The target was a DUF427 domain-containing protein from Actinomycetes, possibly a single domain of it. Its site combined strand residues with neighbouring loops, one rich in proline and leucine.

Target sequence: MRRHSVIASLDGIVLARTERALRIEGNYYIPEGDVRVTLRSSVLTTLCVWKGVARYRHLELDDRTLPDAAWTYPLPSPLAWPIRRMIAFAPGSGVVVHRAKEYRP

The starting design was a 91-residue minibinder that met the site with two helices: DEDEDEEEEEEEKRKLKQLIFEIIYQIYSKKLERLYDENEKEFERKVKKVGGGGDSEKKIEKLFNKFIKKMSREWFKLLKKFLKEYKKVFQ

Modelled complex:
């Protein structure tokens, strides 16, 4: 599975930066250790039939909280195992994830 | 007011359902962790028996494919059981 260099940002603030992102179904998955902001557990849970049970997280910043702005798969299927516990930022949350070559602060 | 009492009762019901969900999820997650752990150990034992002969890479690829197929079947069985328990709580 191909690795990507990506930057996740919100309003000019870098939330995560990695050279080891995986891309599945249009979403970048970032190693949890490369995320620079606090993610607090949410009650929101969804199901992907082939990836498994997704658990959502709130994104906490100094001045605000973005509810359900990220998700993770703690126990994905064997086919999706490489994304285990990695973080995907939700589309429409305001967080923009793009290739590091394309990032413009 | 009576509307505030009804809202408090509904919030308590939601909290109880969420607690039950987390218990069911923890049971499911422990079973999955055990499934992965046991099958990974079995796979490693089989790979060690292959040895270093000329066909070893092909034999290991076959073992890995069988391992993935078995893991996927068992993973889906546990997921289906979890969803069945989830429906009992949230219907």
């Amino acid at each position: 599975m191909r690795r990507h260099s990506v930057i996740a940002s919100l309003d000019g603030i870098v939330l995560a930066r990695t050279e080891r992102a995986l891309r599945i179904e249009g979403n970048y998955y970032i190693p949890e250790g490369d995320v620079r902001v606090t993610l607090r557990s949410s009650v929101l849970t969804t199901l992907c039939v082939w990836k498994g049970v997704a658990r959502y997280r709130h994104l906490e910043l100094d001045d605000r909280t973005l509810p359900d702005a990220a998700w993770t798969y703690p126990l994905p299927s064997p086919l999706a195992w490489p994304i285990r516990r990695m973080i995907a930022f939700a589309p429409g949350s305001g967080v923009v994830v793009h290739r590091a070559k394309e990032y413009r602060p | 007011d009576e509307d505030e009492d009804e809202e408090e009762e509904e919030e308590e019901k939601r909290k109880l359902k969420q607690l039950i969900f987390e218990i069911i999820y923890q049971i499911y997650s422990k079973k999955l962790e055990r499934l992965y752990d046991e099958n990974e150990k079995e796979f490693e034992r089989k790979v060690k028996k292959v040895g270093g002969g000329g066909d070893s890479e092909k034999k290991i690829e076959k073992l890995f494919n069988k391992f993935i197929k078995k893991m996927s079947r068992e993973w889906f069985k546990l997921l289906k059981k979890f969803l069945k328990e989830y429906k009992k709580v949230f219907q």

All structures and binding outcomes here came from prediction, and none was measured. Each candidate was made from the best design so far, called the reference, and compared with it. Changes were always in the binder.

The first candidate combined Glu22→Tyr, Leu32→Tyr and Phe82→Tyr. Versus the reference, it was predicted to be a far weaker binder. On helix 1, Glu22 had formed a salt bridge with target Arg55 and Leu32 had rested against target Leu75, while Phe82 on helix 2 had met target Val53. The candidate could not be placed reliably, so its contacts were unknown.

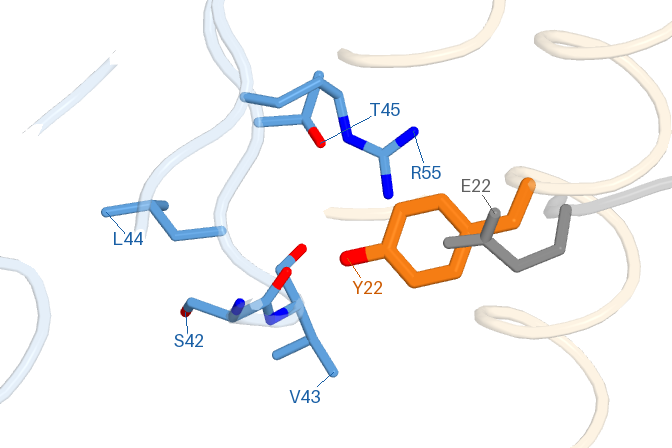
Glu22→Tyr overlaid on the earlier pose, with the old side chain gray, the new one orange and target residues, including Val43, Thr45 and Arg55, blue. These views use one predicted model apiece and draw its polar contacts as dashes; the discussion ignores those that don't recur across predictions.

For Ser29→Leu, Met71→Trp and Trp75→Met, the takeaway was that predicted binding deteriorated sharply. Ser29 had grazed target Leu75, and Met71 had touched target Pro78. Trp75, on helix 2, had nestled against target Lys51, Gly52 and Pro76 through Pro78, hydrogen bonding to the backbone of Leu75 and Pro76. Losing that ring was a plausible cause, though no dependable pose emerged.

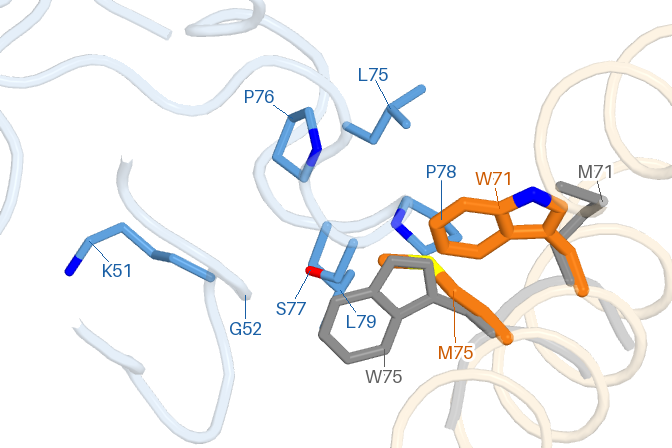
Trp75→Met and Met71→Trp overlaid on the earlier pose, near target Lys51, Gly52 and Leu75 through Leu79.

With Glu22→Lys, Tyr25→His and Leu32→Ile, the modelled interaction suffered badly. Glu22 and Tyr25 had both engaged target Arg55, which a positively charged lysine might repel. Without a trustworthy pose, that effect could not be separated from the smaller ring at 25 or the altered branching beside target Leu75.

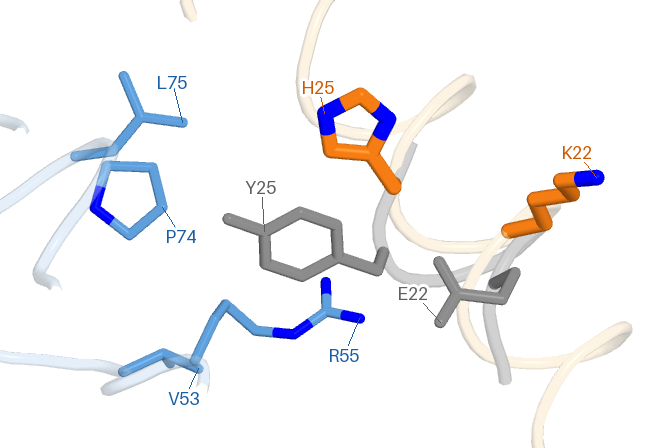
Tyr25→His and Glu22→Lys overlaid on the earlier pose, near target Val53, Arg55, Pro74 and Leu75.

Tyr25→Trp, Ser72→Asn and Trp75→Leu amounted to a large predicted impairment. Tyr25 had leaned on target Arg55, while Ser72 had only brushed target Pro78. The new placement was uncertain, but leucine lacks both the broad face and the hydrogen bond donor of tryptophan, making position 75 a suspect again.

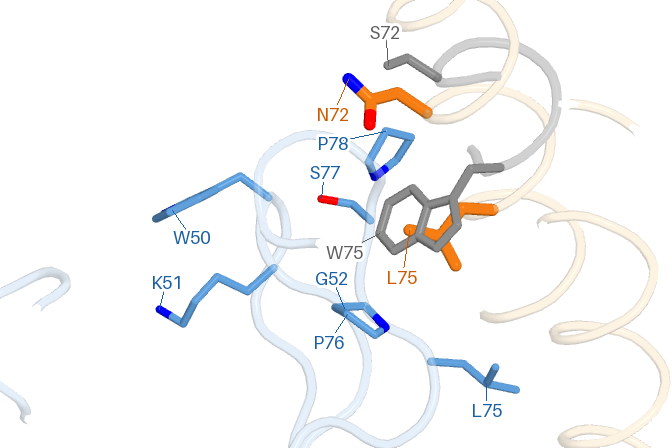
Trp75→Leu and Ser72→Asn beside target Trp50 through Gly52 and Leu75 through Pro78.

Trp75→Thr alone gave a candidate expected to bind far more weakly than the reference. No reliable pose remained. This change isolated the tryptophan, and suggested that a short side chain could not replace a ring spanning the target's Lys51 and Pro76 segments.

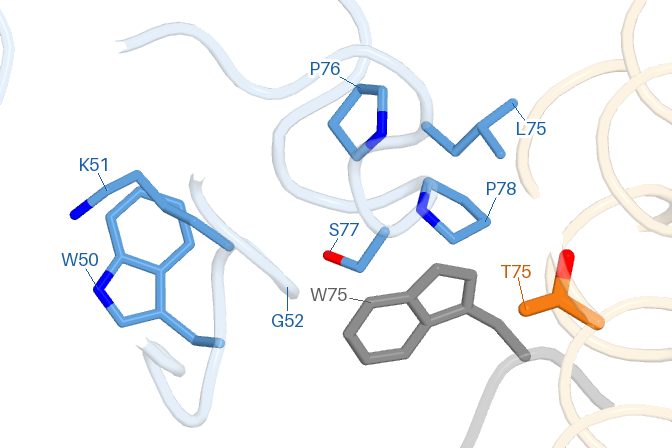
Trp75→Thr beside target Trp50 through Gly52 and Leu75 through Pro78.

The verdict on Glu22→Ser was that computed binding fell steeply. Serine is short and neutral, so it could not reproduce the salt bridge to target Arg55. The candidate had no convincing placement, which suggested that the charge pair helped to position helix 1.

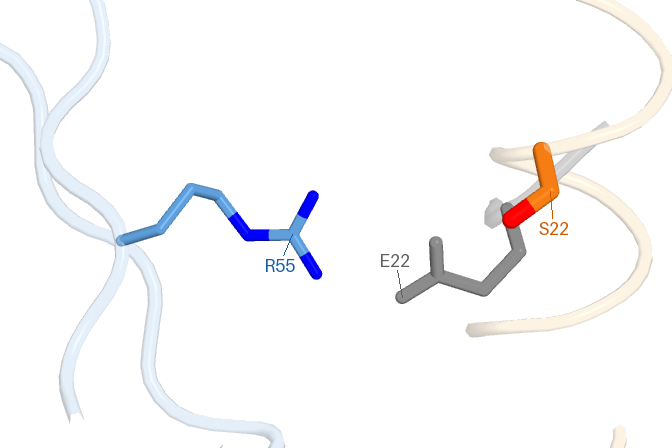
Glu22→Ser overlaid on the earlier pose, beside target Arg55.

After Leu79→Ile on helix 2, the predicted interaction suffered greatly. The leucine had sat against target Leu47, whereas isoleucine merely skimmed target Val53. Binder Trp75 also lost target Lys51, although binder Tyr36 gained target Leu75. Branching closer to the backbone apparently fitted this strand surface poorly.

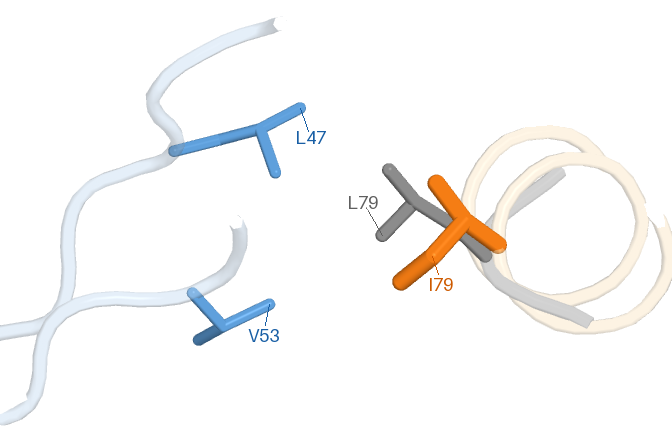
Binder Leu79→Ile beside target Leu47 and Val53.

Ile68→Met on helix 2 registered as a predicted improvement. Isoleucine had scarcely reached target Pro78 and Leu79, but methionine settled against both. Its longer, flexible side chain probably closed a gap to this nonpolar loop. This candidate became the reference, and Met68 was carried forward.

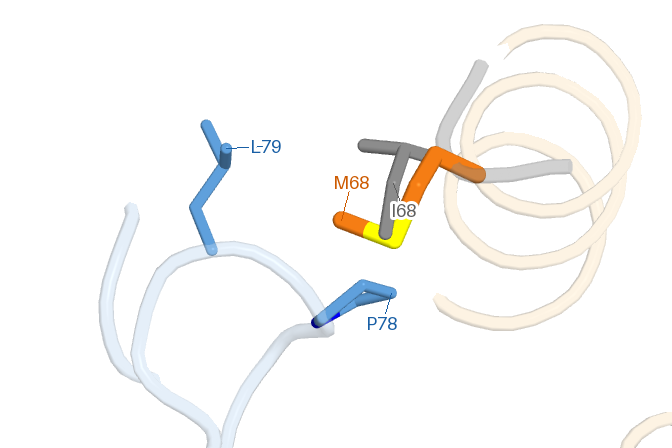
Ile68→Met beside target Pro78 and Leu79.

Against the new reference, the candidate with Glu22→Leu, Leu79→Phe and Phe82→Trp was modelled as much the weaker binder. Leu22 touched target Val43 in place of the Arg55 salt bridge. Phe79 kept target Leu47 and added Val49, while Trp82 kept target Val53 and added Leu47. However, binder Gln18 and Leu83 lost target Val43 and Leu47 respectively, and Trp75 lost its hydrogen bond to target Leu75. The added bulk may have displaced useful contacts.

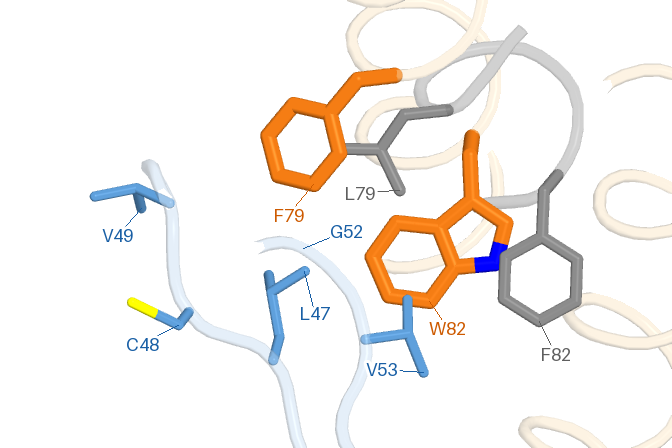
Binder Leu79→Phe and Phe82→Trp near target Leu47, Val49 and Val53.

For Ser29→Leu on helix 1, the upshot was that predicted binding deteriorated. Leucine made fuller contact with target Leu75 than serine had, so the contacts did not explain the result.

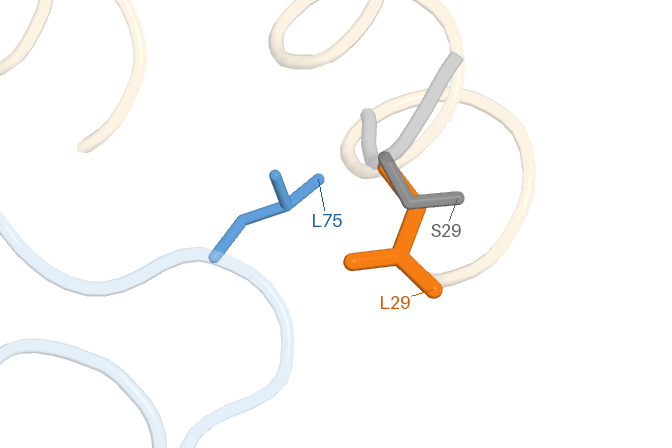
Ser29→Leu beside target Leu75.

With Phe76→Ala on helix 2, the computed interaction suffered. Phenylalanine had only grazed target Val49, and alanine made no lasting contact. Next door, binder Trp75 gained target Trp50 but lost Lys51, Gly52 and the hydrogen bond to Leu75. Phe76 may therefore have served mainly to brace the tryptophan.

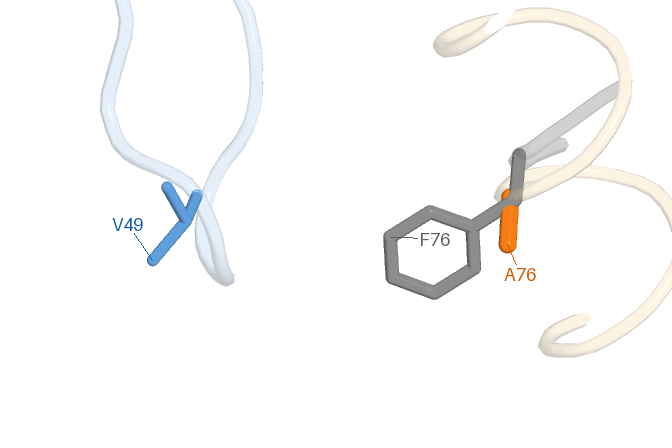
Phe76→Ala beside target Val49.

Leu32→Ser, Met71→Phe and Leu83→Ala together brought a predicted impairment. Positions 32 and 71 still met target Leu75 and Pro78 respectively, but Ala83 hardly reached the leucine's former partner, target Leu47. Binder Tyr36 also lost target Pro78. Thinner nonpolar packing was a possible cause, though no single change could be blamed.

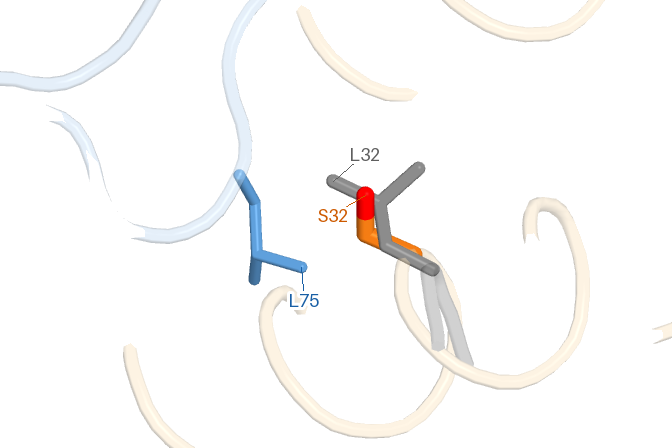
Leu32→Ser beside target Leu75.

The Tyr36→Gln candidate was predicted to bind far less well than the reference. From helix 1, tyrosine had hydrogen bonded to the backbone of target Pro76 and lain against Pro78 and Trp81. Glutamine kept only the Trp81 contact. This loop seemed to favor a ring and a hydroxyl on one side chain.

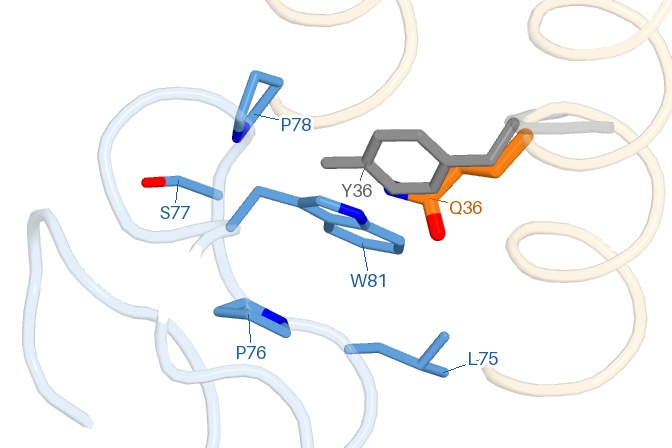
Tyr36→Gln beside target Leu75 through Pro78 and Trp81.

The takeaway for Leu19→Ala was that modelled binding held about steady. Neither side chain at this helix 1 position made a persistent contact with the target, which probably explained the tolerance. The change was not kept.

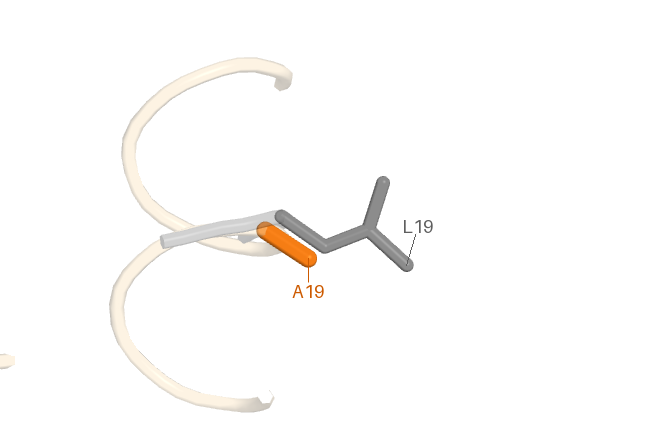
Leu19→Ala, with no target residue near enough to be drawn.

With Ile27→Lys, Glu33→Gln and Met71→Ala, the predicted interaction suffered severely. Position 27 stayed off the target, Ala71 still touched target Pro78, and Gln33 kept target Leu75 while adding a hydrogen bond to Arg84. Yet binder Trp75 lost target Lys51 and its backbone hydrogen bonds to Leu75 and Pro76. That disturbance probably outweighed the new bond, but which change caused it was unclear.

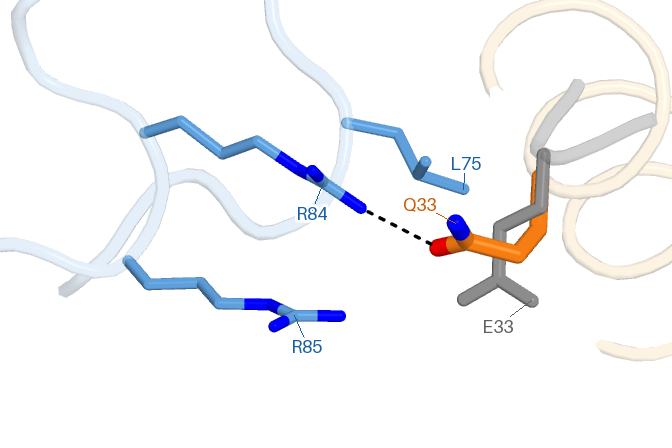
Glu33→Gln beside target Leu75, Arg84 and Arg85.

Glu22→Gln, Leu32→Ala and Leu79→Ser came out as a large computed impairment. They removed the charge facing target Arg55 and shrank the nonpolar side chains facing target Leu75 and Leu47. No credible pose was found, and any of these losses could have contributed.

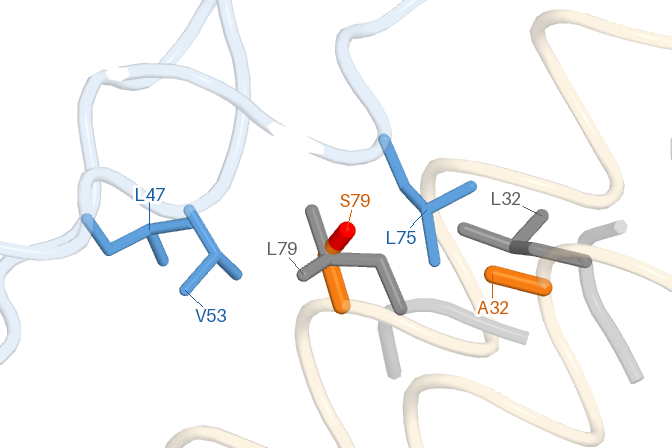
Binder Leu79→Ser and Leu32→Ala near target Leu47, Val53 and Leu75.

Compared with the reference, the candidate bearing Tyr28→Trp, Glu33→His and Phe82→Met was expected to be a far weaker binder. Tyr28 and Phe82 had both covered target Val53. Trp28 met target Leu75 instead, Met82 only brushed Val53, and His33 retained the existing Leu75 contact. Uncovering the valine may have been the main cost.

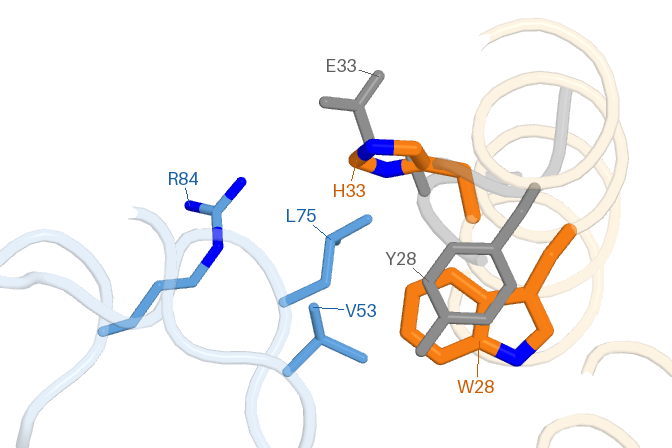
Glu33→His and Tyr28→Trp near target Val53, Leu75 and Arg84.

For Leu35→Met, Glu40→Phe and Met71→Ala, the verdict was that predicted binding improved. Position 35 made no lasting target contact before or after, Phe40 gave up the glutamate's faint touch on target Trp81, and Ala71 kept target Pro78. These contacts did not explain the gain, and Met71→Ala had also appeared in a much poorer candidate, so the credit belonged to the combination. All three changes were kept.

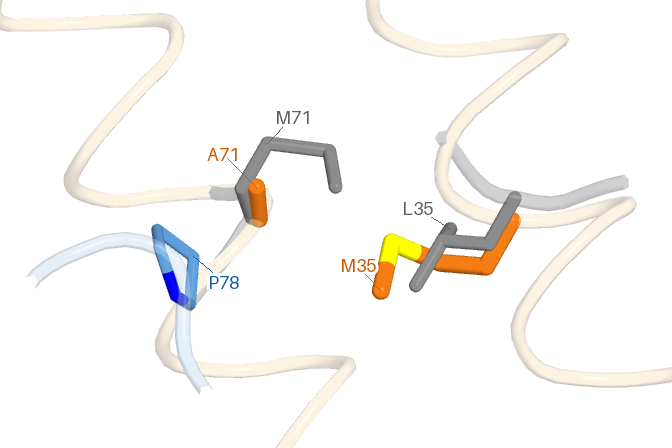
Met71→Ala and Leu35→Met, shown with target Pro78.

The best design overall thus carried Leu35→Met, Glu40→Phe, Ile68→Met and Met71→Ala. It was predicted to bind far better than the start, with a confidently modelled interface.

Final sequence: DEDEDEEEEEEEKRKLKQLIFEIIYQIYSKKLERMYDENFKEFERKVKKVGGGGDSEKKIEKLFNKFMKKASREWFKLLKKFLKEYKKVFQ

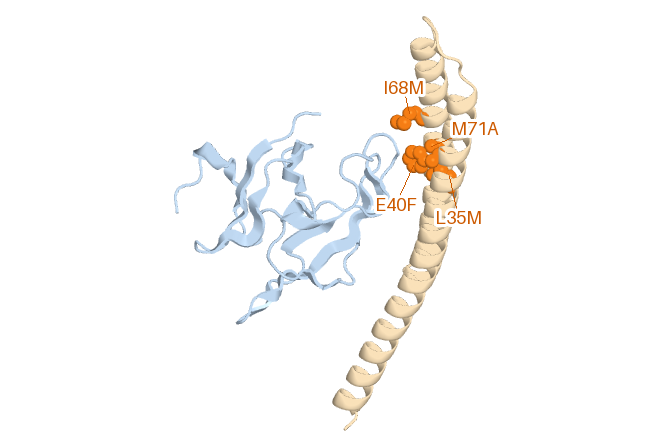
The final complex, with the target pale blue, the binder pale orange and side chains that differ from the start as orange spheres.

At the target's Leu75 to Trp81 loop, the predictions favored aromatic side chains that could both pack and hydrogen bond to the backbone, namely binder Trp75 and Tyr36. Around them, they favored methionine at 68 reaching target Pro78, and phenylalanine at 76 as a likely brace. Alanine sufficed at 71 in the final combination, and binder Leu32 and Glu33 stayed against target Leu75.

Along the strands, the predictions favored glutamate at binder position 22 for target Arg55, and leucine at 79 for target Leu47, accompanied by binder Leu83. The best design also kept the rings of Tyr25, Tyr28 and Phe82 around target Val53. Binder Gln18 and Phe21 met target Val43 and Thr45 but were never varied. The things to avoid were losing the charge at 22, replacing the rings at 36, 75 or 76, and placing isoleucine at 79 or leucine at 29. New contacts gained at the expense of Trp75's hydrogen bonds also went with weaker predicted binding.